Scientist: The target is the HopJ type III effector protein from Marinobacter: MNVNDALRIHLASLDGGHGDFGDTLALVERHFTYQPTGFHNGPEFNAAGENMGSCKVFGIAQYCSLNEADTLKLFAQHYQQVLDNPADESHANIRQFISTGWSGIRFENAPLRLRETPPEPDTREGTHS

The starting nanobody, numbered sequentially along its chain, is: DVQLVESGGGLVQAGGSLRLSCAASGFTGIVLGQYWGRQAPGKGREWVSGILGIRGITAYAKSVKGRFTISRDNAKNTLYLQMNNLKPEDTALYYCARLVSGEGIKRYWGQGTQVTVSS

In silico complex, binder last:
Amino acid sequence: MNVNDALRIHLASLDGGHGDFGDTLALVERHFTYQPTGFHNGPEFNAAGENMGSCKVFGIAQYCSLNEADTLKLFAQHYQQVLDNPADESHANIRQFISTGWSGIRFENAPLRLRETPPEPDTREGTHS
Amino acid sequence: DVQLVESGGGLVQAGGSLRLSCAASGFTGIVLGQYWGRQAPGKGREWVSGILGIRGITAYAKSVKGRFTISRDNAKNTLYLQMNNLKPEDTALYYCARLVSGEGIKRYWGQGTQVTVSS
Repeated sequence: MNVNDALRIHLASLDGGHGDFGDTLALVERHFTYQPTGFHNGPEFNAAGENMGSCKVFGIAQYCSLNEADTLKLFAQHYQQVLDNPADESHANIRQFISTGWSGIRFENAPLRLRETPPEPDTREGTHS
Repeated sequence: DVQLVESGGGLVQAGGSLRLSCAASGFTGIVLGQYWGRQAPGKGREWVSGILGIRGITAYAKSVKGRFTISRDNAKNTLYLQMNNLKPEDTALYYCARLVSGEGIKRYWGQGTQVTVSS
């Protein structure tokens, strides 16, 4: 299953009230190798290795060209905590993305590299590939 | 300087309505959230309702959901709270607040406006 189809299924599960942020991170790990990088989110800078969950979410969402609303859904229960607690300062990257969206996101380097294609089929007599 | 100024409070009978306003000025950072809080006599502060980000996602405390409506006018830099079906337990100092990013995340408060609901 390609990453776009897998992401769409995951979003549908989240819309139905199923799945959590761990499932988002597992989806990223299944399809990508994570490459820690610094990134900006509006005026906020996150150093390489900081806020890796946010870096991964923004990375896969950008790779798959998700809109801002669907990107926020990938934060699952953490996005819900922001919605339920407008007075808190927690989850700063989520709060910032609600305000500046994709126009505020800039990676210093590519955060995700797509995993290689499946290995070639076993060779029978006479070879192929 | 940054400033938040609430208005619209007063004395009202139970079942009545009030509309609060909060005029903001002097802010230069990115607004992450705008919200109303309240503090009743002898109690801690509690949040009432908020609007998150430029997308305008609204949230309400359980105790006010269905009775209060938050809104804003970005052109006037003003936040509103329409309070309907007021109850004596809604009596409190109501204040607006703003969460802003720029050089870190900072929270700002107004001085508040008193709402008193008589039985």

Colleague: All structures and binding outcomes here are computed predictions, not measurements.

Scientist: The first mutant has L32S in CDR1 and L52M in CDR2. Binder L32 rests against target R95 and Q96, and L52 against target V82, L83, P86 and I98. Should I expect a boost in binding?

Colleague: No, expect a steep decline. The mutant has no reliable docking position. Serine may be too small, or methionine may fit the hydrophobic patch poorly, but their effects can't be separated.

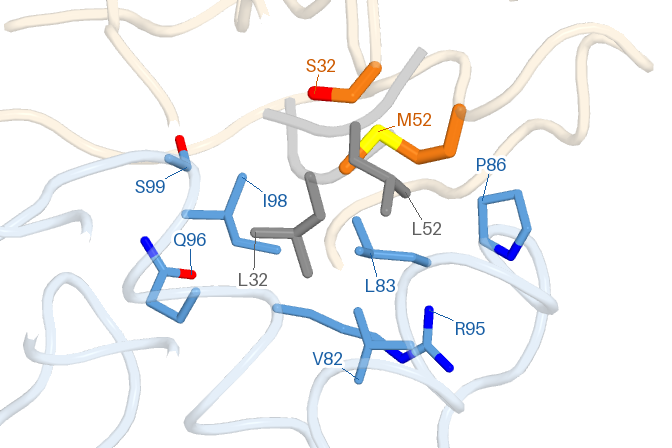
L32S and L52M near target V82, L83, P86, R95, Q96 and I98, with old side chains gray, new ones orange and target residues blue. Dashes in these pictures mark polar contacts in a single prediction; only those that persist from model to model count as bonds in the text.

Scientist: Next come L32F, G53N and S101N. Besides L32's contacts, binder G53 grazes target I98 and S99, and S101 in CDR3 hydrogen-bonds to target Q96. Would ordering this give me a better binder?

Colleague: No, it is predicted to be far worse, and its placement is uncertain. All three residues grow, so crowding is a plausible cause.

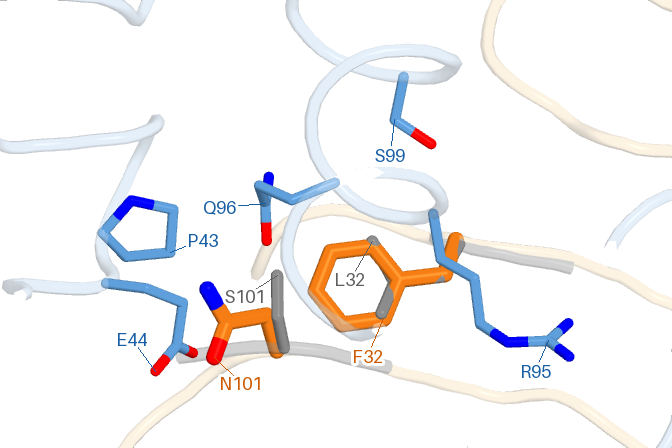
L32F and S101N overlaid on the earlier pose, near target P43, E44, R95 and Q96.

Scientist: In CDR3, G102 brushes target P43 and E44. Binder R107 hydrogen-bonds to the target's A87 backbone and lies against E89, forming a salt bridge. What consequence do G102E and R107L have?

Colleague: Predicted binding becomes much weaker, with no dependable complex. Leucine can't make arginine's polar contacts, and the new glutamate may repel target E44.

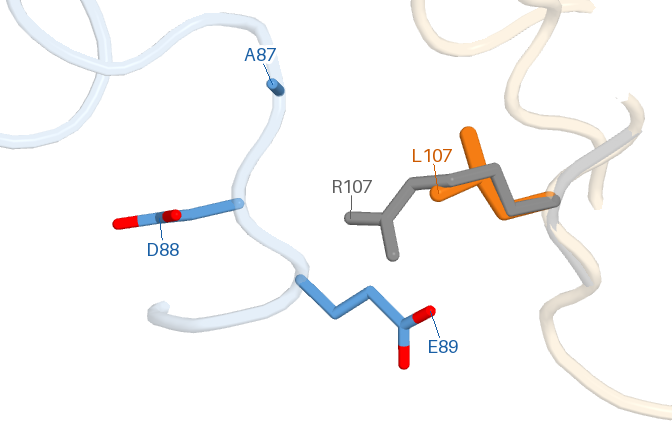
R107L overlaid on the earlier pose, near target A87, D88 and E89.

Scientist: Binder I30, in CDR1, touches target P43 and T100. R55, in CDR2, forms a salt bridge with target E68 and touches A69. What is the impact of I30Q and R55M together with S101D, at the serine bonded to target Q96?

Colleague: Computed binding strength drops sharply, and no clear pose emerges. Losing a hydrophobic contact, losing a salt bridge or adding an acid near target E44 could each contribute.

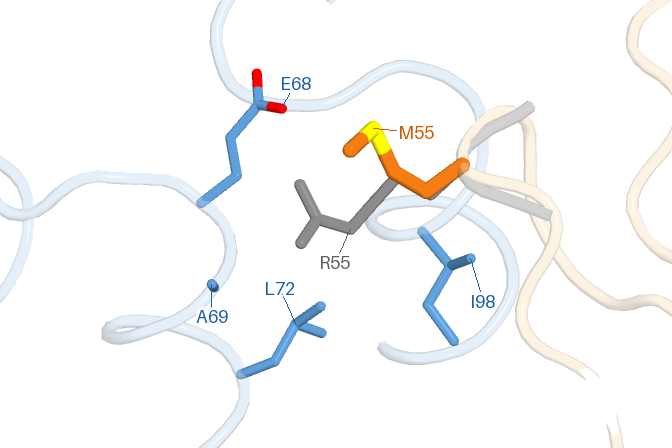
R55M overlaid on the earlier pose, near target E68 and A69.

Scientist: R55T again replaces the partner of target E68, while I105H changes a CDR3 residue lying against target E89 and A92. Is the pair favourable or unfavourable?

Colleague: Strongly unfavourable in the prediction, with no trustworthy contacts to inspect. Threonine can't form the salt bridge, and histidine's polar ring may suit isoleucine's site poorly.

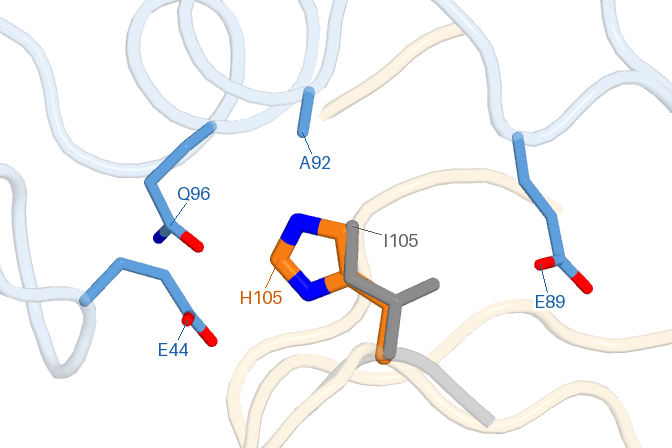
I105H overlaid on the earlier pose, near target E44, E89, A92 and Q96.

Scientist: G53D replaces the glycine skimming target I98 and S99, and G102A the one near target P43 and E44. Should I expect a boost?

Colleague: No, expect a large decline. The binder can't be placed reliably. Glycine permits tight turns and close approaches, which either loop may need.

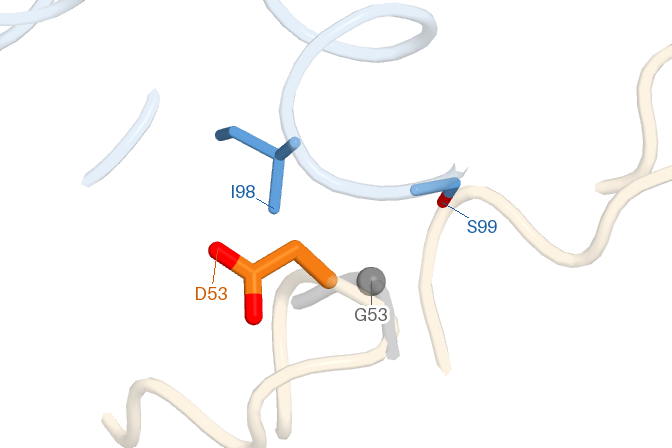
G53D overlaid on the earlier pose, near target I98 and S99.

Scientist: Take G50V, G104R and R107K. G50 in CDR2 just reaches target P86, G104 in CDR3 just reaches target E44, and R107 holds target A87 and E89. Would this be a better binder?

Colleague: No, a much worse one is predicted, without a settled pose. Lysine keeps the charge but has less reach, and the two larger residues may distort their surroundings.

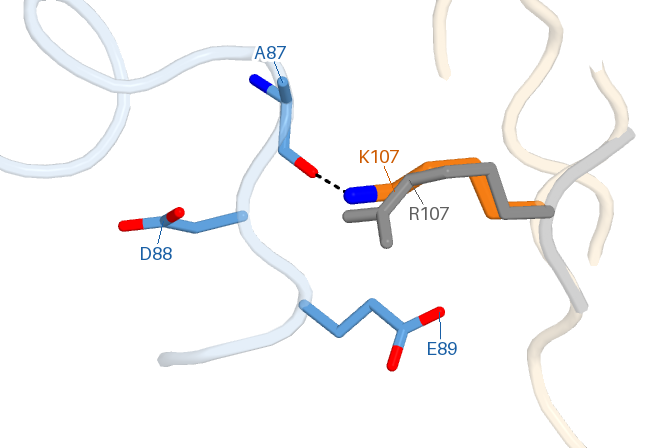
R107K beside target A87, D88 and E89.

Scientist: What does L32Q alone do, at the leucine against target R95 and Q96?

Colleague: Modelled binding becomes far weaker, and the pose is uncertain. This time a single substitution is responsible. Leucine probably covers the nonpolar stretches of those helical side chains, a job that suits polar glutamine less well.

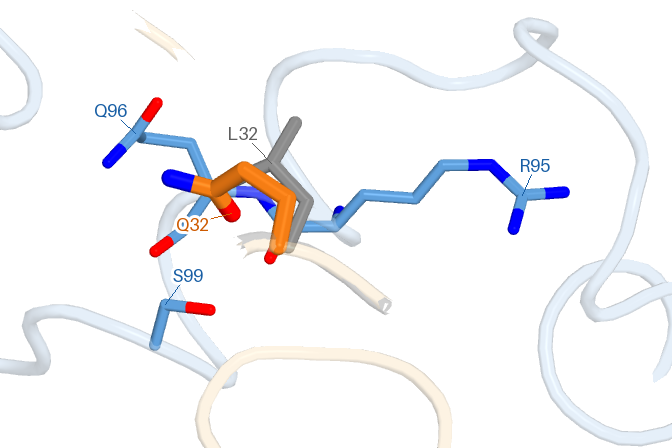
L32Q overlaid on the earlier pose, near target R95, Q96 and S99.

Scientist: What is the impact of R55G, S101L and I105F? The old residues contact target E68 and A69, Q96, and E89 and A92, respectively.

Colleague: Predicted strength falls greatly, with no credible docking. The substitutions remove a salt bridge and a hydrogen bond while adding bulk to CDR3, and any of that could matter. The starting sequence remains the working design.

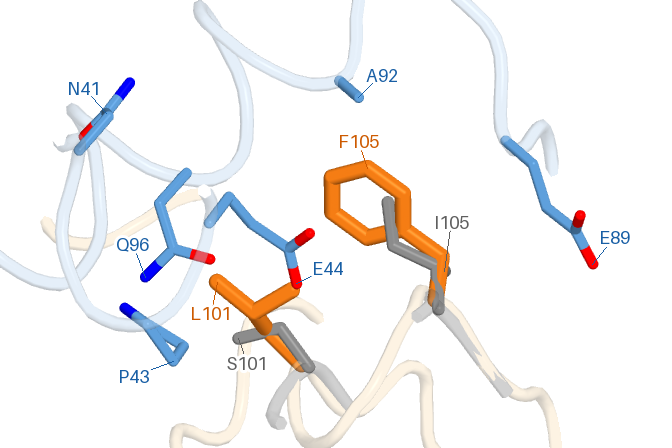
S101L and I105F overlaid on the earlier pose, near target E44, E89, A92 and Q96.

Scientist: I54 in CDR2 leans on target S99, while E103 in CDR3 has no consistent target contact. Is I54K with E103G favourable or unfavourable?

Colleague: Favourable, as modelled, so this becomes the working design. K54 keeps the S99 contact and adds a salt bridge with target E68. Binder G103 and G104 form backbone hydrogen bonds to target E44. Binder S101 now also touches E44 and framework W47 reaches target A87, though binder L99 loosens from target E89. Lysine plausibly complements one acidic site while glycine relieves repulsion at another, but neither can be credited alone.

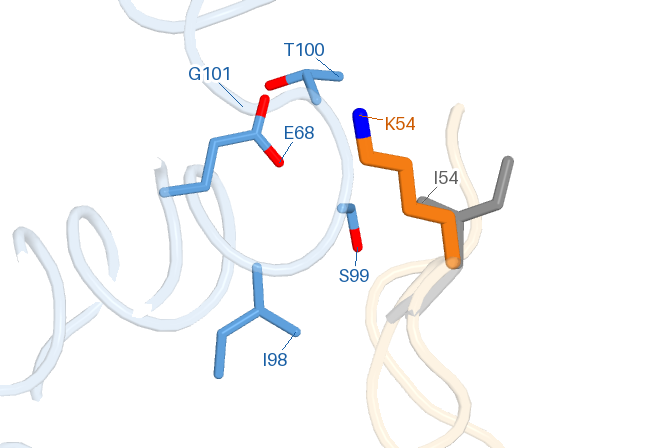
I54K beside target E68, I98 and S99.

Scientist: On that design, A59 in CDR2 sits against target P86. Should I expect A59M to boost binding?

Colleague: No, expect a large decline. Methionine still touches P86 and also reaches target L83, so the contacts don't explain the loss. The site may simply prefer a small residue.

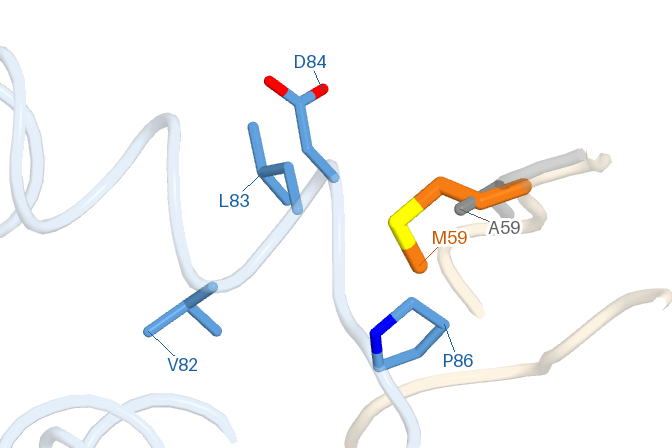
A59M beside target V82, L83, D84 and P86.

Scientist: L99 in CDR3 now only grazes the target loop from P86 to E89. Would ordering L99I improve on the working design?

Colleague: No, it is predicted to bind far worse, with no reliable placement. Isoleucine branches closer to the backbone, which might disturb the base of CDR3 despite its similar hydrophobicity.

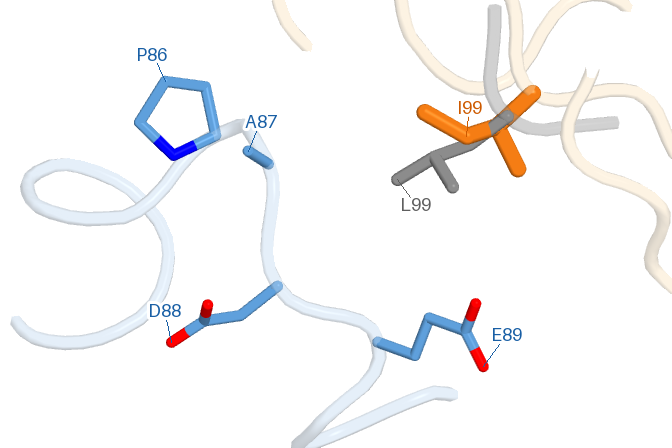
L99I overlaid on the earlier pose, near target P86, A87, D88 and E89.

Scientist: What follows from R55G with R107N? Binder R55 now lightly contacts target E68, A69 and I98, while R107 still holds target A87 and E89.

Colleague: Computed binding becomes much weaker, and the complex is poorly defined. Asparagine can't form the E89 salt bridge, and glycine may loosen CDR2.

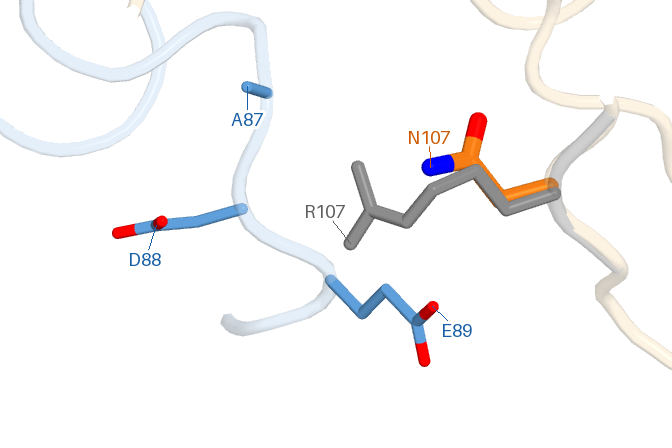
R107N overlaid on the earlier pose, near target A87, D88 and E89.

Scientist: G33A and Q34T alter CDR1 residues without stable target contacts, and R107S replaces the arginine bonded to target A87 and E89. What is their combined impact?

Colleague: Predicted binding strength increases, making this the working design. S107 hydrogen-bonds to E89, giving up the salt bridge and the A87 bond. Binder A33 brushes target P86, and T34 has no steady partner. Binder L99 settles against target E89 and I105 against target E44, while G103 loses its E44 bond. The contacts don't clearly explain the gain, though the CDR1 substitutions might help shape the binder.

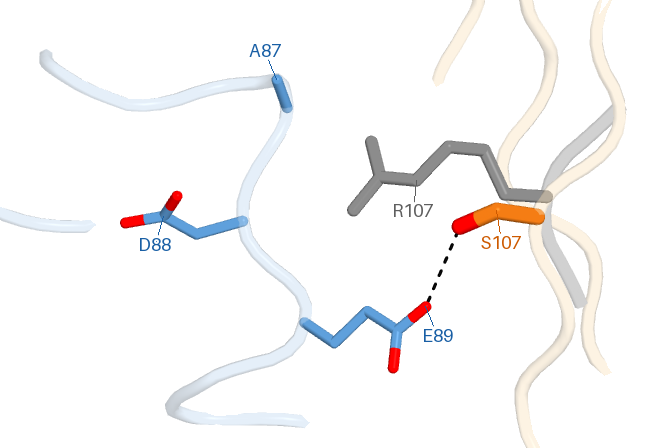
R107S beside target A87, D88 and E89.

Scientist: S107R puts arginine back in place of the serine bonded to target E89. Favourable or unfavourable?

Colleague: Favourable in the prediction, and it is kept. The E89 salt bridge and the bond to the target's A87 backbone return, as does binder G103's bond to target E44. Binder L99 shifts from E89 to A87, and I105 leaves E44. Arginine's reach and charge probably suit this loop better. That implies the previous gain comes from G33A, Q34T or both, despite the serine.

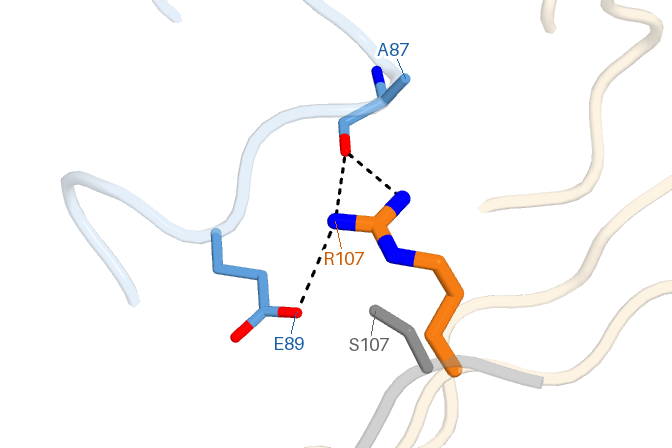
S107R beside target A87 and E89.

Scientist: Which design is best overall?

Colleague: This last one, carrying G33A, Q34T, I54K and E103G. It has a confidently modelled interface and is predicted to bind far better than the start: DVQLVESGGGLVQAGGSLRLSCAASGFTGIVLATYWGRQAPGKGREWVSGILGKRGITAYAKSVKGRFTISRDNAKNTLYLQMNNLKPEDTALYYCARLVSGGGIKRYWGQGTQVTVSS

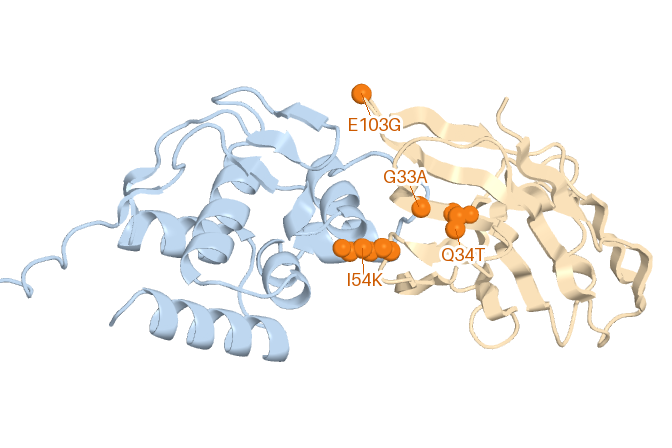
The final complex, with the target pale blue, the binder pale orange and side chains that differ from the start as orange spheres.

Scientist: What does this target want from a binder?

Colleague: The predictions favour positive side chains facing its acids: binder K54 and R55 at target E68, and R107 at target E89. Target E44 takes backbone hydrogen bonds from binder glycines 102 to 104, while the small, polar S101 bonds to target Q96.

They also favour well-fitted nonpolar contacts: binder L32 against target R95 and Q96, I30 against target P43 and T100, and W47, L52, I57 and a small A59 around target L83 and P86. Alanine and threonine at binder positions 33 and 34 are favoured as a pair.

The clearest things to avoid are glutamine at binder position 32, methionine at 59, isoleucine at 99 and serine at 107. Replacing R55 or the glycines near the interface also looks risky, though that evidence comes only from combined substitutions.